# A nanobody against a Pseudomonas DUF2383 protein

Target, a DUF2383 domain-containing protein from Pseudomonas: MNAPQTLYRISHPLRISRYGAHISLSTAARIDVIDALTQTLRTTVSIQAQLECIEKKLHNVSFRPVQQMFCRLARANANYTRFLVTGIADLGGYTQAEGLYSLSGATETQCFADCLADICRGMRQLQVADAMLREFRECAIANKDPASKRLFEECTRRNAQFLSLIKNNLSHE

Starting nanobody: QVQLVESGGGLVQAEGSLRLSCLVSGDATLNHPMGWYRQAPGKQREFVARINSYDSTQYADSVRGRFTISKDNSKKTLYLQMGSLQPEDTAVYYCRLFADGVYWGQGTQVTVSS

The site lay on target helices, around residues 28–35 and 128–143. It combined acidic side chains (D32, D35, E135) with nonpolar surface (A28, A29, V128, A131, M132). The binder approached it with its CDR loops and part of its framework. Residues are numbered sequentially along each chain, without an antibody numbering scheme.

All structures and binding effects were computed rather than measured, and could be mistaken. Each candidate was compared with the parent sequence, the best design up to that point.

## 1. S56P

Provided S56P was present, the binder's hold was predicted to loosen greatly. In CDR2, S56 had only grazed target A28, yet the variant had no reliable binding pose. Proline restricts the backbone and may have distorted the loop. The change was discarded.

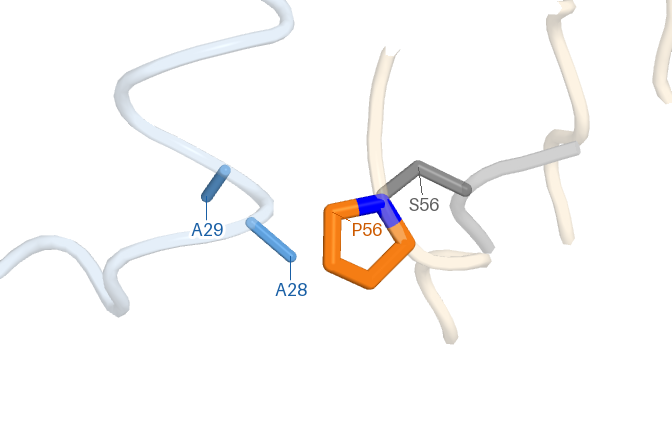
S56P overlaid on the parent pose near target A28 and A29, with the old side chain gray, the new one orange and target residues blue. Here and below, any dashes link polar atoms that lie close in one sampled model; some don't hold up in repeat predictions, and the text doesn't count them.

## 2. R50H/R96F/V102I

The predicted effect of R50H/R96F/V102I on affinity was severely detrimental. R50 in CDR2 had formed salt bridges with target D32 and E135, while in CDR3, R96 had paired with E135 and V102 had rested against V128. No dependable pose remained. Losing positive charge was a plausible cause, but the changes were not separated, and all were dropped.

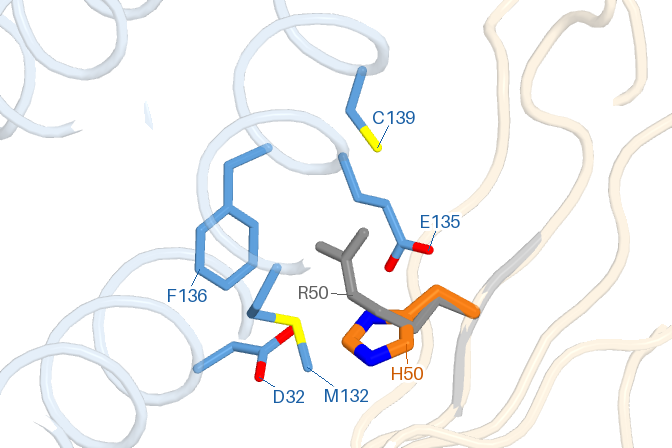
R50H overlaid on the parent pose near target D32, E135 and F136.

## 3. F98L

Incorporating F98L was predicted to reduce affinity sharply. The CDR3 ring had lain across target V128, A131, M132 and E135, and the leucine variant could not be placed with confidence. Leucine, though also hydrophobic, may have fitted this surface poorly. F98 stayed.

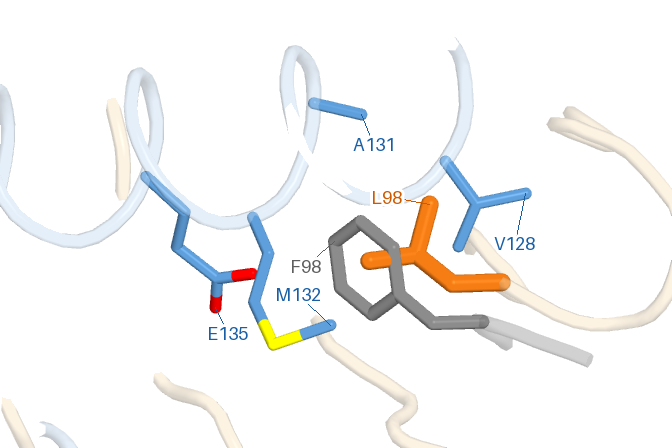
F98L beside target V128, A131, M132 and E135.

## 4. Q58Y/D100M

If tested, Q58Y/D100M would be expected to finish far behind the parent sequence. Q58 in CDR2 had touched target A29 and hydrogen-bonded to D32, whereas D100 in CDR3 had only brushed V128. The new pose was uncertain. A bulky tyrosine might have disrupted the bond to D32, though either change could have been responsible. Neither was kept.

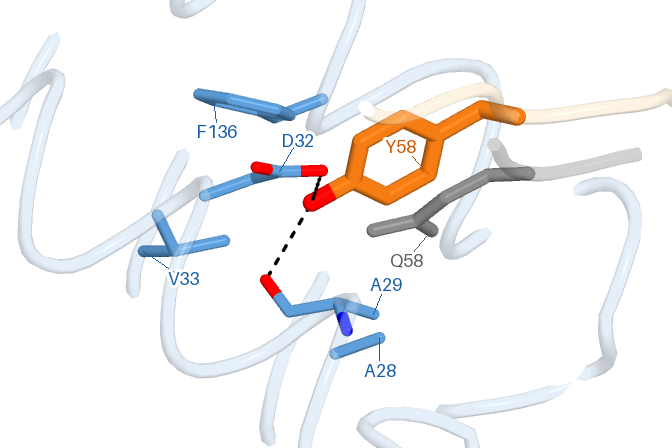
Q58Y near target A28, A29 and D32.

## 5. D55G/S56I/D100F

With D55G/S56I/D100F, the modelled binder bound far less avidly. D55 in CDR2 had made no lasting target contact, and S56 and D100 had made only marginal ones, with A28 and V128 respectively. Those contacts did not explain why the variant lacked a credible pose. The parent sequence stood.

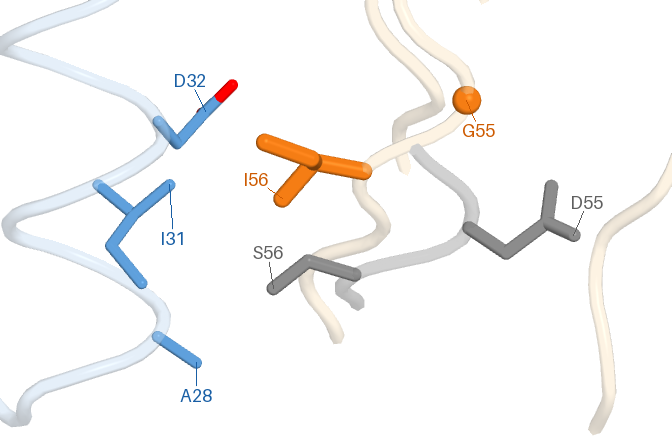
S56I and D55G near target A28, I31 and D32.

## 6. Y54F

Provided Y54F was present, the binder's grip was predicted to stay about the same. In CDR2, Y54 had leaned against target D35; phenylalanine did likewise and also reached Y8. Binder S53 gained hydrogen bonds to target D35 and Q39. Meanwhile, binder F47 and N52 lost packing against E135 and D32 respectively, and D61 lost its backbone hydrogen bond to N143. The hydroxyl seemed dispensable, but removing it brought no advantage, so Y54 remained.

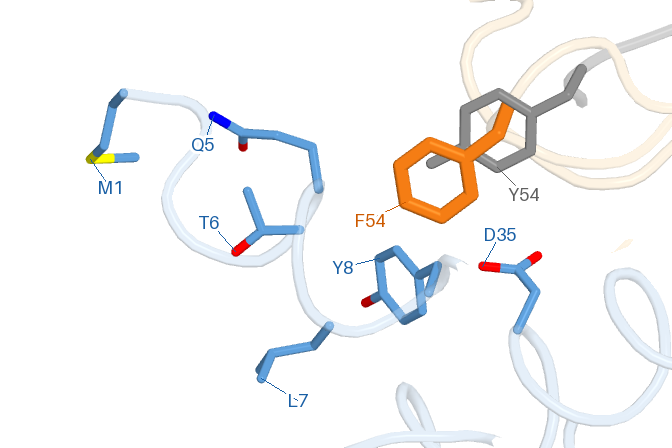
Y54F near target Y8 and D35.

## 7. V102I

The computed effect of V102I on affinity was strongly detrimental. Valine had sat against target V128, and isoleucine left no trustworthy pose. The extra carbon may have crowded the site, although that contact hardly explained so large a loss. V102 was retained.

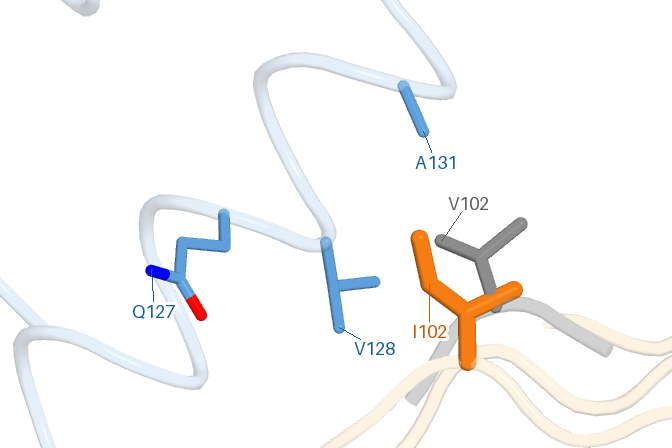
V102I near target Q127, V128 and A131.

## 8. Y59D/F98E

Incorporating Y59D/F98E was expected to cut affinity steeply. Y59 in CDR2 had only skimmed target N143, while F98 had covered the patch around M132. The pose became unreliable. Glutamate would have put a negative charge against nonpolar surface and near target E135, a likely mismatch, though Y59D may have contributed. Both were rejected.

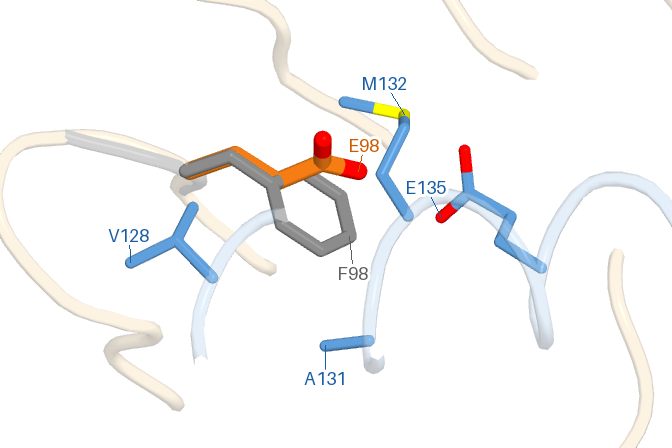
F98E overlaid on the parent pose near target V128, A131, M132 and E135.

## 9. N52D/R96K/V102F

If tested, N52D/R96K/V102F would be expected to trail the parent sequence badly. N52 in CDR2 had hydrogen-bonded to target D32, which an aspartate might repel. Lysine preserved the charge of R96 but not its geometry toward E135, and phenylalanine added bulk where V102 had met V128. Without a convincing pose, these possibilities could not be distinguished. None of the changes advanced.

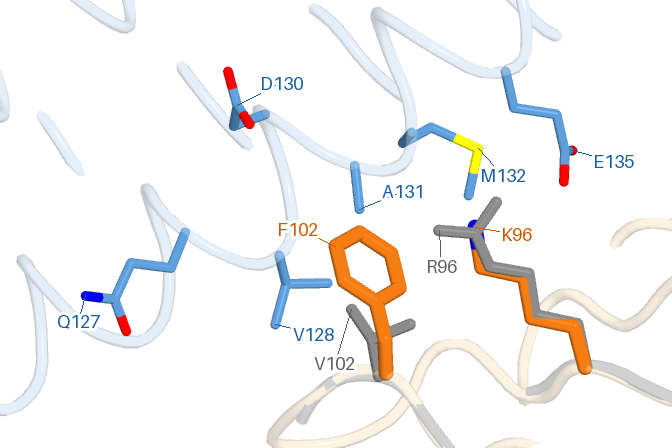
V102F and R96K overlaid on the parent pose near target V128, A131 and E135.

## 10. D100T

With D100T, the binder was predicted to bind less avidly. The variant had no well-defined pose, which the faint contact between D100 and target V128 did not explain. The aspartate may have helped shape CDR3, and it was kept.

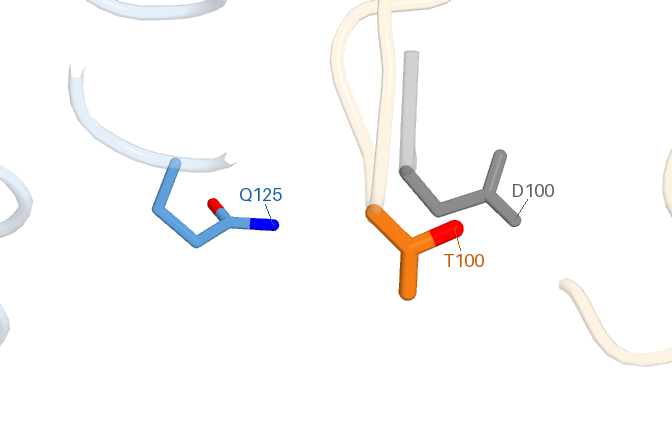
D100T near target Q125.

## 11. S53D/R96T/F98L

Provided S53D/R96T/F98L were present, the modelled hold loosened greatly. S53 in CDR2 had lightly touched target M1 and D35. The other changes removed a salt bridge to E135 and the ring over M132, and no secure pose emerged. F98L alone had already incurred a large predicted loss, so little could be learned about its companions. The set was discarded.

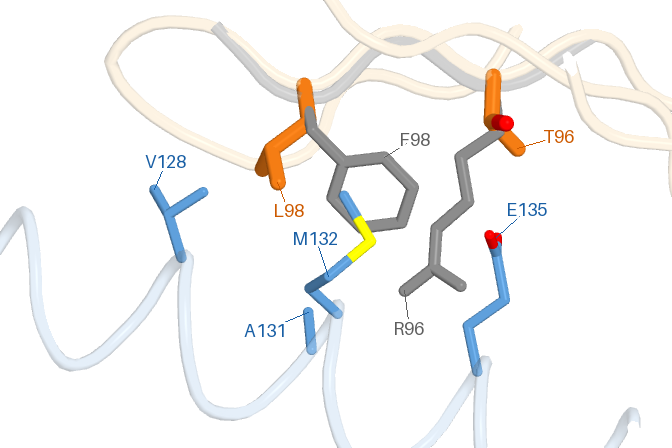
F98L and R96T overlaid on the parent pose near target V128, A131, M132 and E135.

## 12. Y54R/F98I

The predicted effect of Y54R/F98I on affinity was beneficial. Where tyrosine had merely leaned on target D35, R54 formed a salt bridge. I98 retained contact with A131 and M132 but gave up V128 and E135. Binder Y37 and F47 also lost packing against E135, and V102 against V128, while F47 gained E138.

The new charge pair plausibly outweighed the reduced packing, although neither change was tried alone. Position 98 evidently could do without a ring in this setting, but the contacts did not reveal why isoleucine fared differently from leucine. This candidate became the parent sequence.

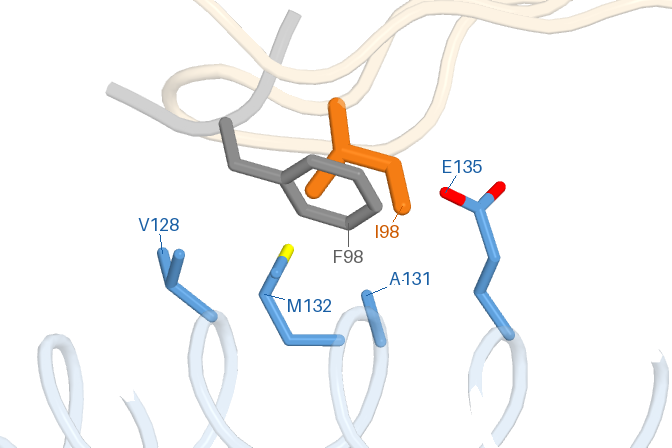
F98I beside target V128, A131, M132 and E135.

## 13. S56F

Incorporating S56F was predicted to boost affinity. Serine had scarcely reached target A28, whereas phenylalanine settled against A28 and A29. Binder D61 also gained a hydrogen bond between its backbone and that of target A142. The small alanines probably offered a nonpolar surface that a broad ring could cover without proline's backbone constraint. S56F was carried forward.

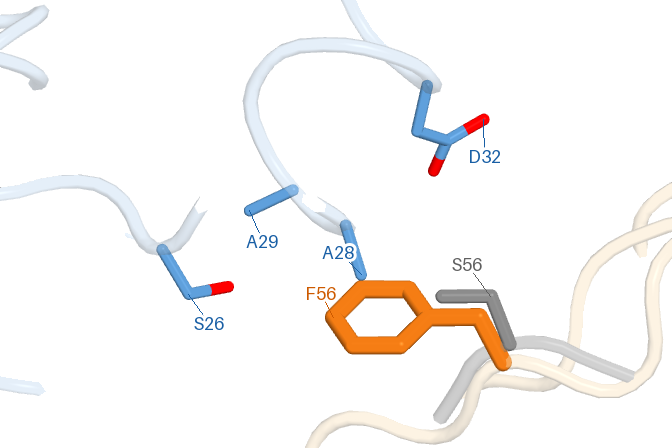
S56F near target S26, A28, A29 and D32.

## 14. S53E/I98F/G101E

If tested, S53E/I98F/G101E would be expected to come out ahead of the parent sequence. Restored F98 regained target V128 and E135 while keeping A131 and M132. E53 only grazed D35, where serine had lacked steady contact, and E101 in CDR3 brushed V128 as glycine had.

Binder Y37 and F47 recovered packing against E135, and Y37 added E138, though F56 lost A29 and D61 lost its bond to A142. The ring's wider coverage was a plausible source of the gain, but was not isolated. All three changes entered the parent sequence.

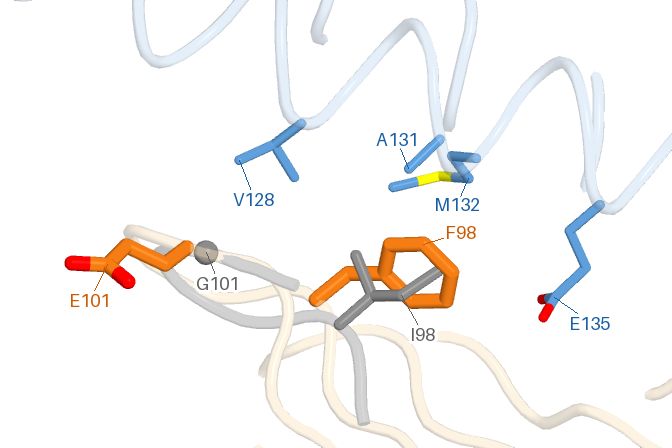
I98F and G101E near target V128, A131, M132 and E135.

## 15. Y59R/R96F

With Y59R/R96F, the binder was predicted to bind much less avidly. Y59 had by then acquired a backbone hydrogen bond to target N143, and R96 still paired with E135. The variant could not be positioned reliably, perhaps because phenylalanine could not replace that salt bridge. Neither change was adopted.

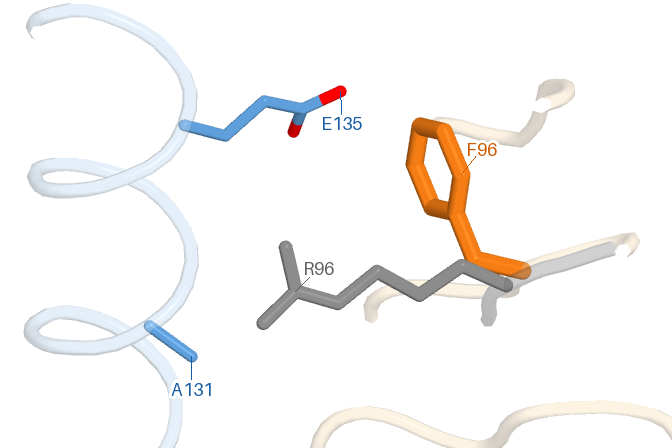
R96F near target A131 and E135.

## 16. R96F

Provided R96F was present, even alone, the predicted hold loosened greatly. The pose was again uncertain, so this change was sufficient for a large loss without Y59R. Target E135 apparently needed its charged partner, and R96 stayed.

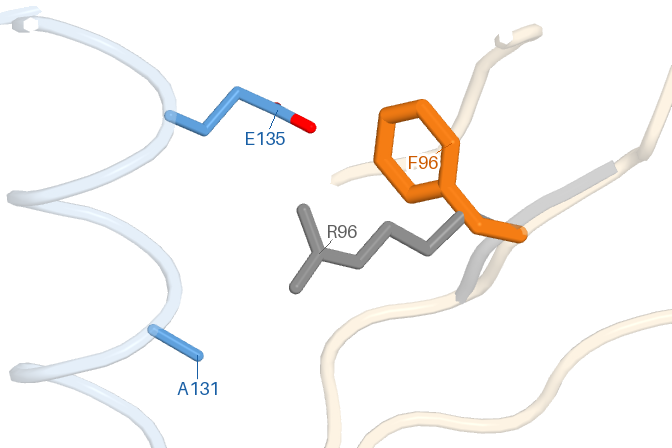
R96F overlaid on the parent pose near target A131 and E135.

## The resulting design

Candidate 14 was the best overall. It differed from the start by S53E/Y54R/S56F/G101E and had a confidently modelled interface, with far better predicted binding.

Final nanobody: QVQLVESGGGLVQAEGSLRLSCLVSGDATLNHPMGWYRQAPGKQREFVARINERDFTQYADSVRGRFTISKDNSKKTLYLQMGSLQPEDTAVYYCRLFADEVYWGQGTQVTVSS

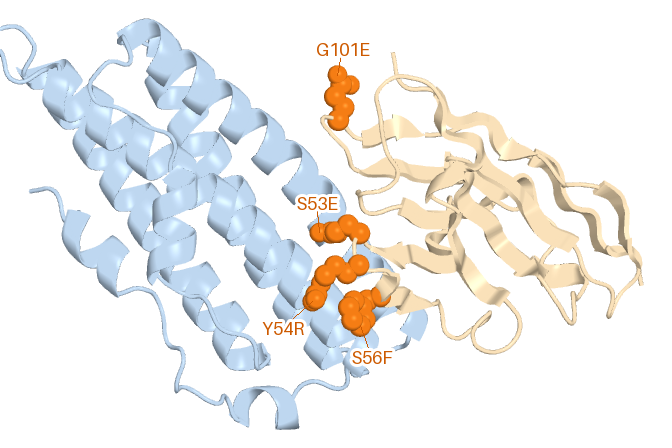
The final complex, with the target pale blue, the binder pale orange and side chains that differ from the start as orange spheres.

## What the target wanted from a binder

The predictions favored arginines facing the target's acids: binder R50 with D32 and E135, R54 with D35, and R96 with E135. The evidence was most direct for R96. Around these pairs, binder N52 and Q58 hydrogen-bonded to D32, framework Y37 to E135 and E138, and Y59 and D61 to N143 through backbone bonds.

On the nonpolar surfaces, the predictions favored binder F56 against target A28 and I31, and F98 across V128, A131 and M132, with isoleucine a possible alternative alongside R54. Binder P33, F47 and V102 added packing against M132, C139 and V128 respectively. The value of E53 and E101 remained unresolved.

The changes to avoid, on these predictions, were proline at binder position 56, leucine at 98, threonine at 100, enlargement of V102 and replacement of R96.